Side-chain swaps in a minibinder against Pseudomonas YbjN

The target was a YbjN domain-containing protein from Pseudomonas.

Target sequence: MSIKKKKFRSLLASLNYDIDEVEDGVIYFKSENFIYRLIFEGGNNGFVGFGFSVAIDEVDNNVGQQEVERYINSTYKIMKCFYDDAGLVLSCEGFAINDEEFIRLAKFSVASMSYAYAELCEKFPSAV

Starting minibinder sequence: MKYEIIEKNLGDGIYYSIFIEFKEKETSDRFFKALRREYREVKGEQAAVDIRRDGDKTIIRALVNEKVLKAFKEAIKEVQ

Folding the sequences together gives this model.
């Protein structure tokens, strides 16, 4: 396990998240009822990404999906929303050059993505 | 196609780490079409899926619960 991976695992554990050490450059973790990704591959400059993904079966609702993307991308800070081949993706990306900044970004990202998803389920039920 | 499925514990739940490698774009396209069809039974469940593409090669890494694992297994079976 790389030094960087060991450090991020330790920081996530300090937030009482449940952690799975699965892949190079990616850590899965659980907070409350949701699973998240930490993506840090190739980042030596403190750039990290947090991800949240949901299974979506229908591809013929392009209008509804575009509305969801537009809503999230214009309403939330540091968050991206898109649909890929495997479903809905929310992503929060940023720089965290020390432990305090990483913890702050992790907490903000987890809270924002869980809140955004709950809002999408209420406002756009046909697209999520 | 190569794939591996490993059972994992995450908190108090059981999850599955999935790795899939497709050497041909056509095969991965058929896989995702099948996967989305199977998702009808698990719409709204989390599927932490990372998709990487390099030319015609597609690598999929995922962490999913048992319900979503079933969808992956059916989609894998269809393209084998």
């Amino acid at each position: 396990m790389s030094i960087k991976k060991k450090k991020f695992r330790s920081l996530l554990a300090s937030l009482n998240y449940d952690i799975d050490e699965v892949e190079d450059g990616v850590i899965y973790f659980k907070s409350e009822n949701f699973i998240y990704r930490l993506i840090f591959e190739g980042g030596n400059n403190g750039f990290v990404g947090f991800g949240f993904s949901v299974a979506i079966d229908e591809v013929d609702n392009n209008v509804g999906q575009q509305e969801v993307e537009r809503y999230i991308n214009s309403t939330y800070k540091i968050m991206k929303c898109f649909y890929d081949d495997a479903g809905l993706v929310l992503s929060c990306e940023g720089f965290a050059i020390n432990d305090e900044e990483f913890i702050r970004l992790a907490k903000f990202s987890v809270a924002s993505m869980s809140y955004a998803y709950a809002e999408l389920c209420e406002k756009f039920p046909s697209a999520v | 196609m190569k794939y591996e499925i490993i059972e994992k514990n995450l908190g108090d739940g059981i999850y599955y780490s999935i790795f899939i490698e497709f050497k041909e774009k056509e095969t991965s396209d058929r896989f995702f079409k099948a996967l989305r069809r199977e998702y009808r039974e698990v719409k709204g469940e989390q599927a932490a899926v990372d998709i990487r593409r390099d030319g015609d090669k597609t690598i999929i890494r995922a962490l999913v619960n048992e319900k979503v694992l079933k969808a992956f297994k059916e989609a894998i079976k269809e393209v084998q």

All structures and binding effects described here were computed, not measured, and remain predictions however plausible they seem.

The first variant combined the binder swaps L10I, R36L and Q46Y, and ranked far worse than the starting design, the initial baseline. Q46 had lain against target F34, I35 and F52 and hydrogen-bonded to the I35 backbone, while binder R36 had paired with target D85 and binder L10 had covered target D18, I19, K30 and I35. The variant could not be placed reliably on the target, and no single swap could be blamed.

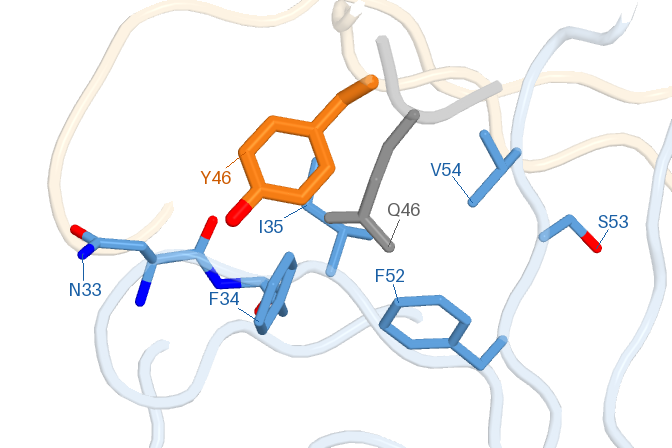
Q46Y overlaid on the earlier pose near target F34, I35 and F52, with the old side chain gray, the new one orange and target residues blue. Each close-up shows one of several predicted models, with close polar atoms joined by dashes; the text goes by what most predictions agree on, which may be fewer bonds.

Q46E alone scored far below the baseline, again without a dependable pose. Glutamate is about the size of glutamine, but cannot donate the amide's hydrogen bond to a backbone carbonyl. It probably gave up the link to target I35 while burying a charge beside F34 and F52.

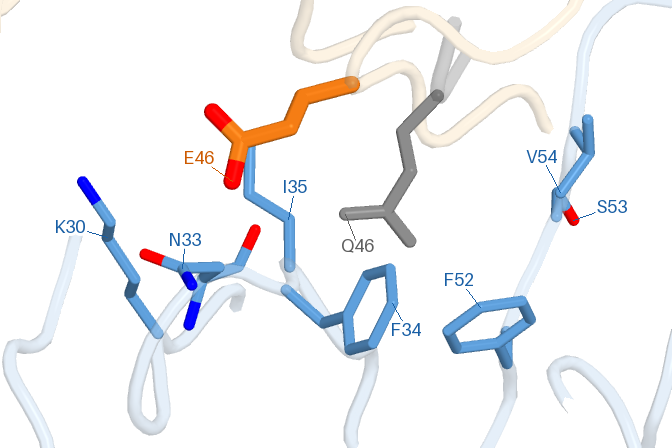
Q46E overlaid on the earlier pose near target F34, I35 and F52.

Y39K, in the binder's first helix, underperformed in silico. The tyrosine had rested on target A55, I56 and D57, whereas lysine touched I56 and E58 without forming a salt bridge. This patch seemed to suit a broad ring better than a flexible, charged chain.

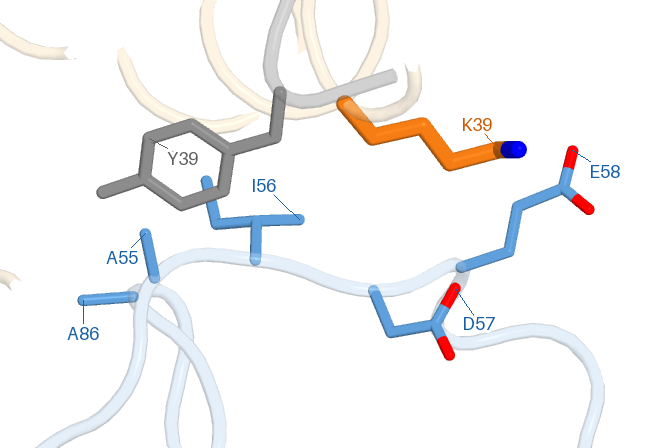
Y39K beside target A55, I56, D57 and E58.

Together, K8Y, K43I and A47V ranked far worse. Binder K8 had formed a salt bridge with target D20, K43 had only grazed the target, and A47 had paired backbone to backbone with target S53. With no trustworthy pose for the variant, the cause remained unresolved.

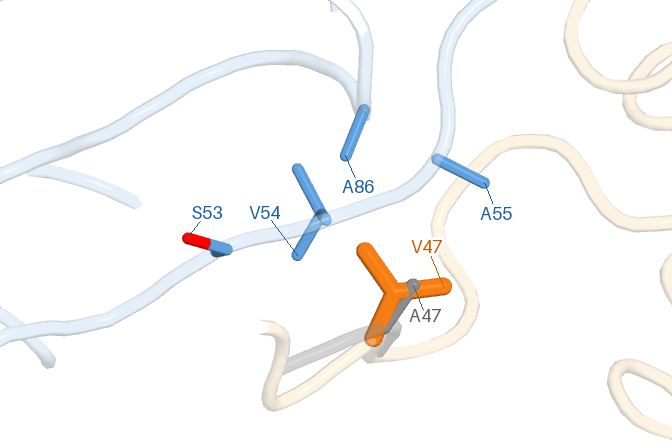
A47V near target S53, V54 and A55.

The variant carrying Y15M, A47S and A48T scored below the baseline. Binder S47 preserved the strand pairing, and T48 added contacts with target I35 and R37. Methionine, however, lacked the hydrogen bond that Y15 had made to target K30, and binder L10 slipped off target I35. These losses may have outweighed the gains.

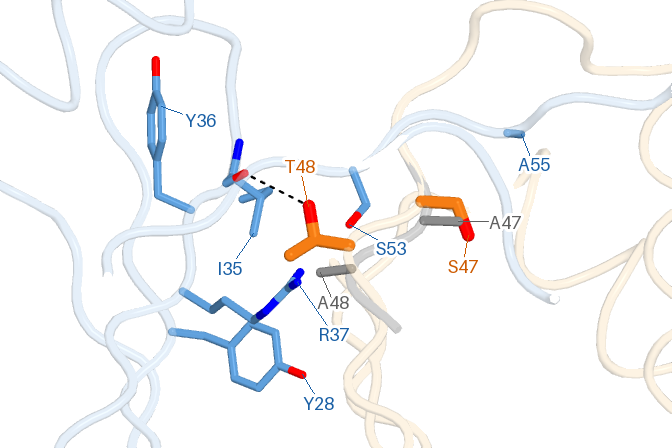
A48T and A47S among target Y28, I35, R37 and S53.

L10V, Y15I and E45D also ranked worse. Binder D45 kept its backbone pairing with target A55, but V10 left the target's D18, I19, K30 and I35 for D20, and I15 scarcely reached the surface. The shorter side chains at 10 and 15 plausibly left that face poorly covered.

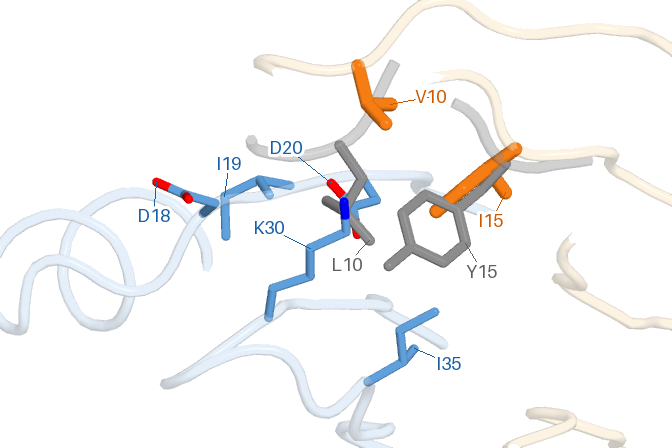
L10V and Y15I facing target D18, D20, K30 and I35.

K8R, on the binder's first strand, scored level with the baseline. Arginine reproduced the packing and salt bridge with target D20, as expected of a similar charge, and the starting design was retained.

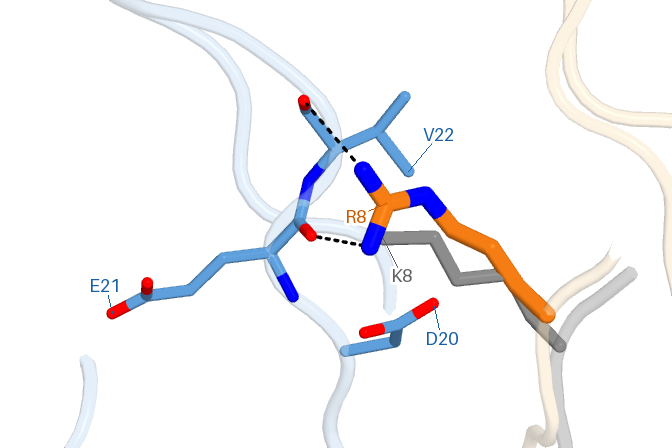
K8R beside target D20.

K43R, in the loop before the binder's third strand, outperformed the baseline in silico. Where lysine had made only glancing contact, arginine formed a salt bridge with target D57 and hydrogen bonds to the backbone of S126 and V128. Its wide guanidinium group probably allowed it to tie that loop to the target's C-terminal end. Although binder R36 shifted from target D85 to the I56 backbone, this variant became the baseline.

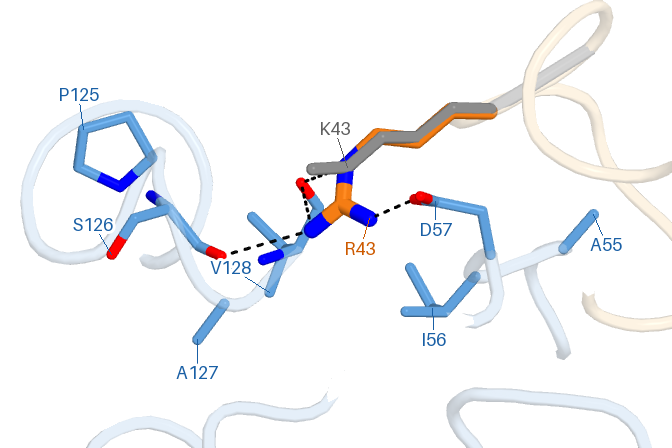
K43R with target D57, S126 and V128.

Adding Y39F, Q46N and V49I gave a variant that ranked far better. Binder F39 kept the tyrosine's contacts, suggesting that the hydroxyl was dispensable. The shorter N46 no longer leaned on target I35, but retained the hydrogen bond to its backbone and the packing against F34 and F52. Binder I49 still touched target A86 and now also met S53, with backbone hydrogen bonds to R37 and S53. A closer fit along the third strand was a plausible explanation, though no swap was isolated. All three were carried forward.

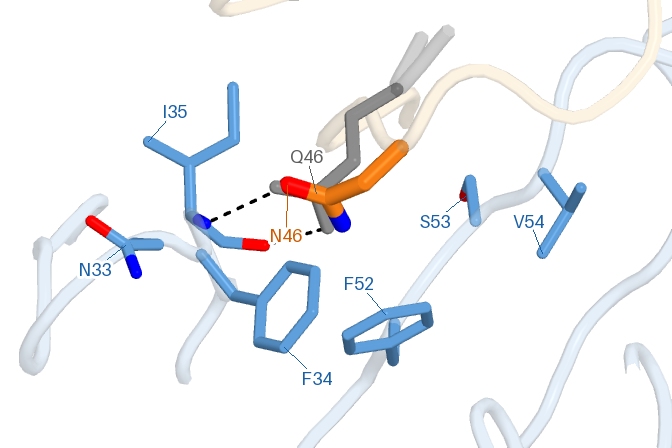
Q46N among target F34, I35 and F52.

R61H, on the binder's fourth strand, ranked about the same and was not kept. Histidine traded a salt bridge with target D24 for a hydrogen bond to E23, while still contacting Y28. Either polar contact apparently served at this acidic edge.

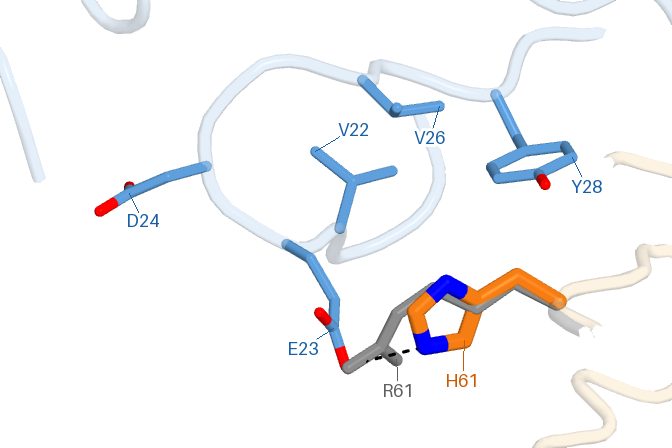
R61H near target E23, D24 and Y28.

L63K underperformed in silico. Like leucine, lysine lay against target D20, Y28 and I35, and it added a salt bridge to D20. That gain probably failed to repay the cost of putting a charge against the nonpolar surfaces of Y28 and I35. Nearby, binder D12 also lost its salt bridge with target K30.

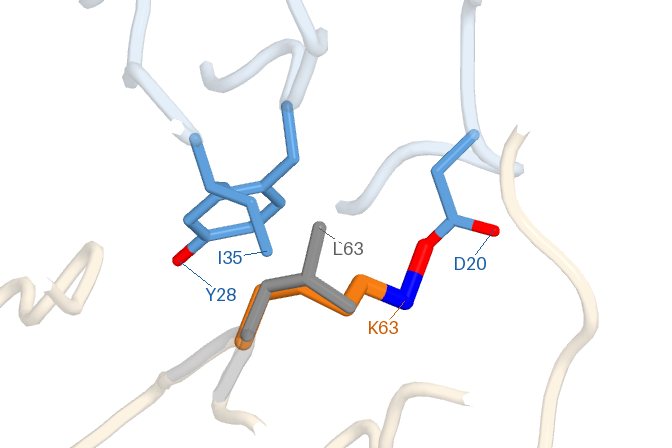
L63K against target D20, Y28 and I35.

With Y15W, on the binder's second strand, the design scored below the baseline. Tryptophan touched target K30 and I35 just as tyrosine had, so the contacts did not explain the decline.

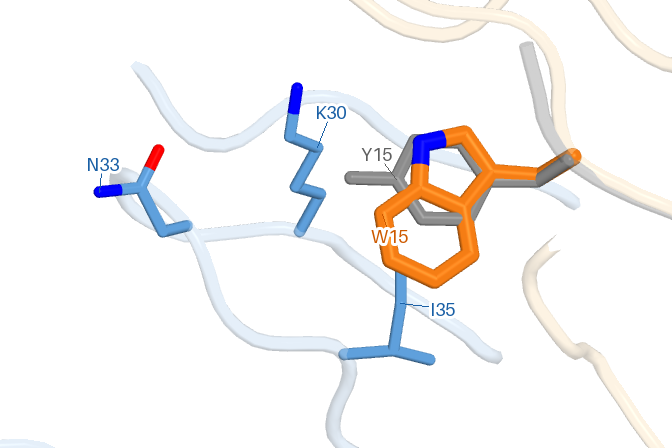
Y15W beside target K30 and I35.

K8E left the ranking essentially unchanged and was not adopted. It replaced the salt bridge to target D20 with a close approach of like charges, while binder R40 gained a salt bridge to target D57. Taken with K8R, this suggested that the charge at position 8 mattered little.

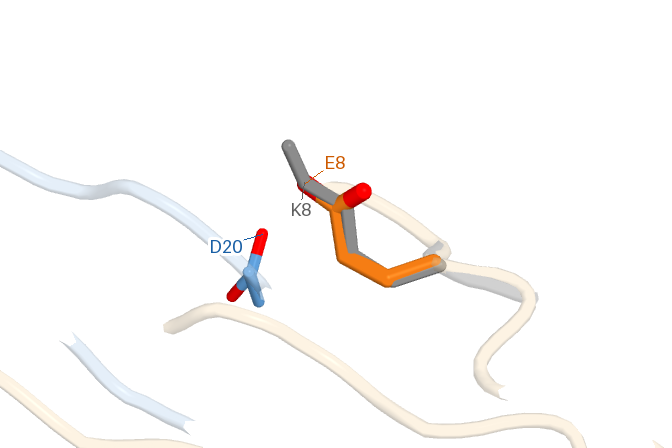
K8E beside target D20.

R40K, E45Y and N46Y together scored far below the baseline. Binder K40 still met target D57, but Y45 lost the backbone pairing with target A55. Y46 moved toward target N33, giving up F52 and the hydrogen bond to I35. The ring may have been too large for this site and disturbed the neighbouring strand pairing, although E45Y could also have contributed.

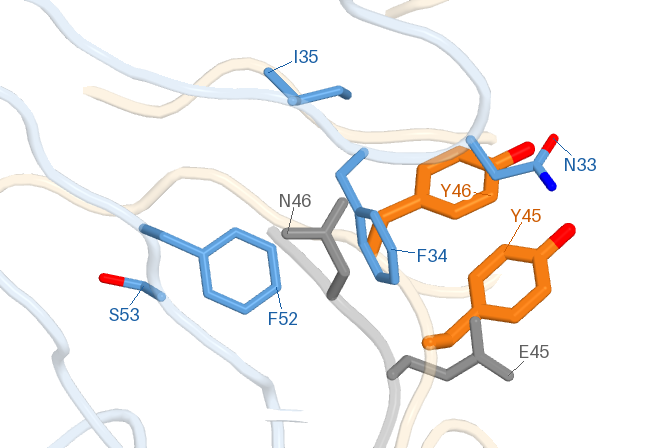
N46Y and E45Y near target N33, F34, I35 and F52.

The combination of E41K, I49V and R52K ranked on a par with the baseline, which stood. Binder position 41 had no lasting target contact with either residue. V49 lost target S53 but kept R37 and A86, and K52 let go of target D24. Neither loss appeared costly, which cautioned against crediting I49 alone for the earlier large gain.

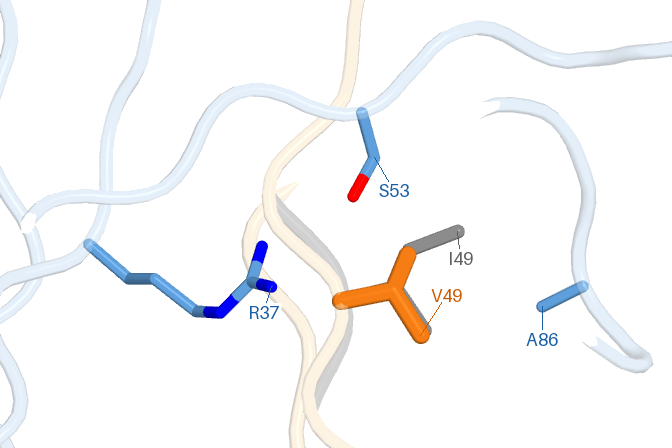
I49V near target R37, S53 and A86.

A47F, D50Y and R52K scored above the baseline. Binder F47 maintained the backbone pairing with target S53 and spread its ring over S53, V54, A55 and A86. Y50 replaced a largely unengaged aspartate, settling on target V26 and I39 and making a backbone hydrogen bond with Y28. Since K52 again made no stable contact, the added aromatic cover of nonpolar surface was the likelier source of the gain, though the rings were not tested separately. This variant became the baseline.

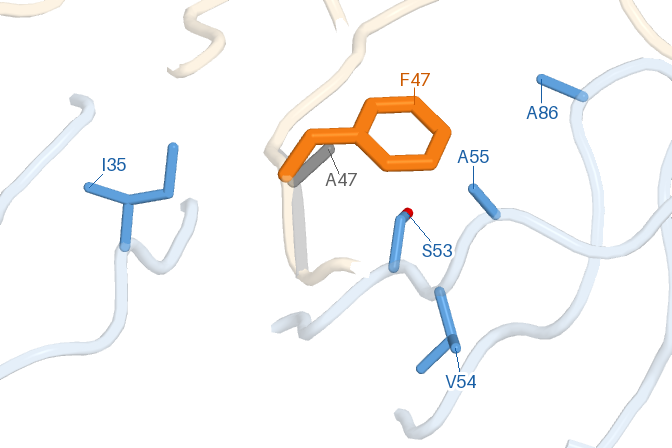
A47F over target S53, V54, A55 and A86.

G13Y, S17N and N46L ranked worse. Binder Y13 reached target K30, and N17 hydrogen-bonded to target D20. L46 extended its packing to target V54 and Y117, but could not reproduce the asparagine's hydrogen bonds to the I35 and S53 backbone. Binder L10 and D12 also lost their polar links to target K30. The added packing seemingly did not make up for these losses.

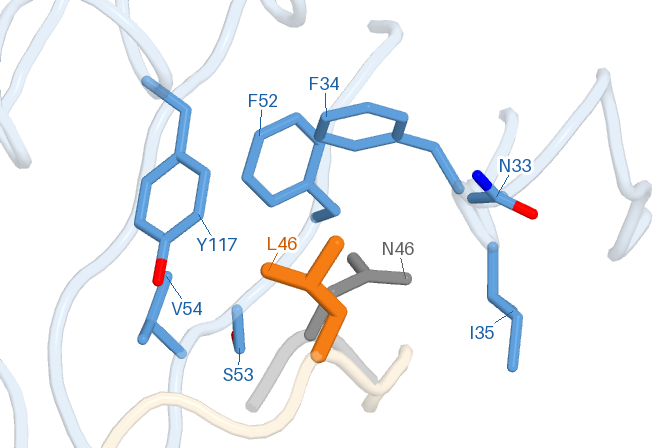
N46L among target F34, F52, V54 and Y117.

R36F, R43M and L63F underperformed by a wide margin in silico. Binder R36 had hydrogen-bonded to the backbone of target I56 and D84 and lain along D85 to G87, whereas F36 touched only E58. Binder M43 lost the salt bridge to target D57 and the hydrogen bond to S126. Because F63 kept the leucine's contacts, removing the arginines from these acidic loops was the more likely cause.

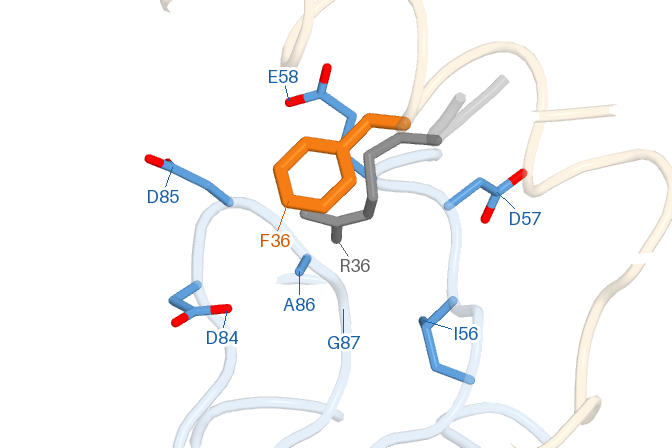
R36F near target I56, E58, D84 and D85.

The best design overall therefore carried Y39F, K43R, Q46N, A47F, V49I, D50Y and R52K. It ranked far better than the starting design, and its interface was predicted with confidence.

Final minibinder sequence: MKYEIIEKNLGDGIYYSIFIEFKEKETSDRFFKALRREFREVRGENFAIYIKRDGDKTIIRALVNEKVLKAFKEAIKEVQ

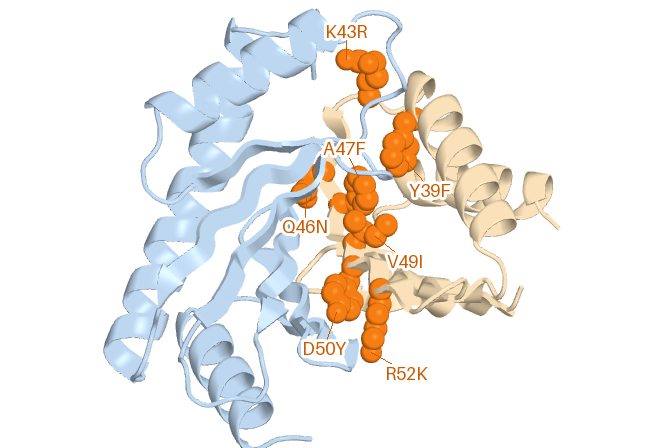
The final complex, with the target pale blue, the binder pale orange and side chains that differ from the start shown as orange spheres.

The predictions favored a binder whose third strand paired with target S53 to A55 through the backbone of positions 44, 45 and 47. At binder position 46 they favored a neutral amide, asparagine in the best design, that could sit against target F34 and F52 while hydrogen-bonding to the I35 backbone. Every variant with glutamate, tyrosine or leucine there ranked worse, although only glutamate was tested alone.

Around this strand, the favored designs placed aromatic rings at binder position 39 against target A55 to D57, at 47 over target V54, A55 and A86, and at 50 on target V26 and I39. Position 49 accepted isoleucine or valine. Arginine was favored at 43, spanning target D57 and the C-terminal backbone, and probably at 36, beside the target's D84 to G87 loop. On the other flank, leucine at 10 and 63 and tyrosine at 15 covered the target face around D20, Y28, K30 and I35, while positions 8, 52 and 61 tolerated the swaps tried.

The predictions argued against charge at binder positions 39, 46 and 63, against tryptophan at 15, and more tentatively against shortening 10 and 15 or making 36 and 43 nonpolar. An extra salt bridge or more packing did not by itself improve predicted binding. The favored side chains matched the surface beneath them and preserved the hydrogen bonds along the central strand.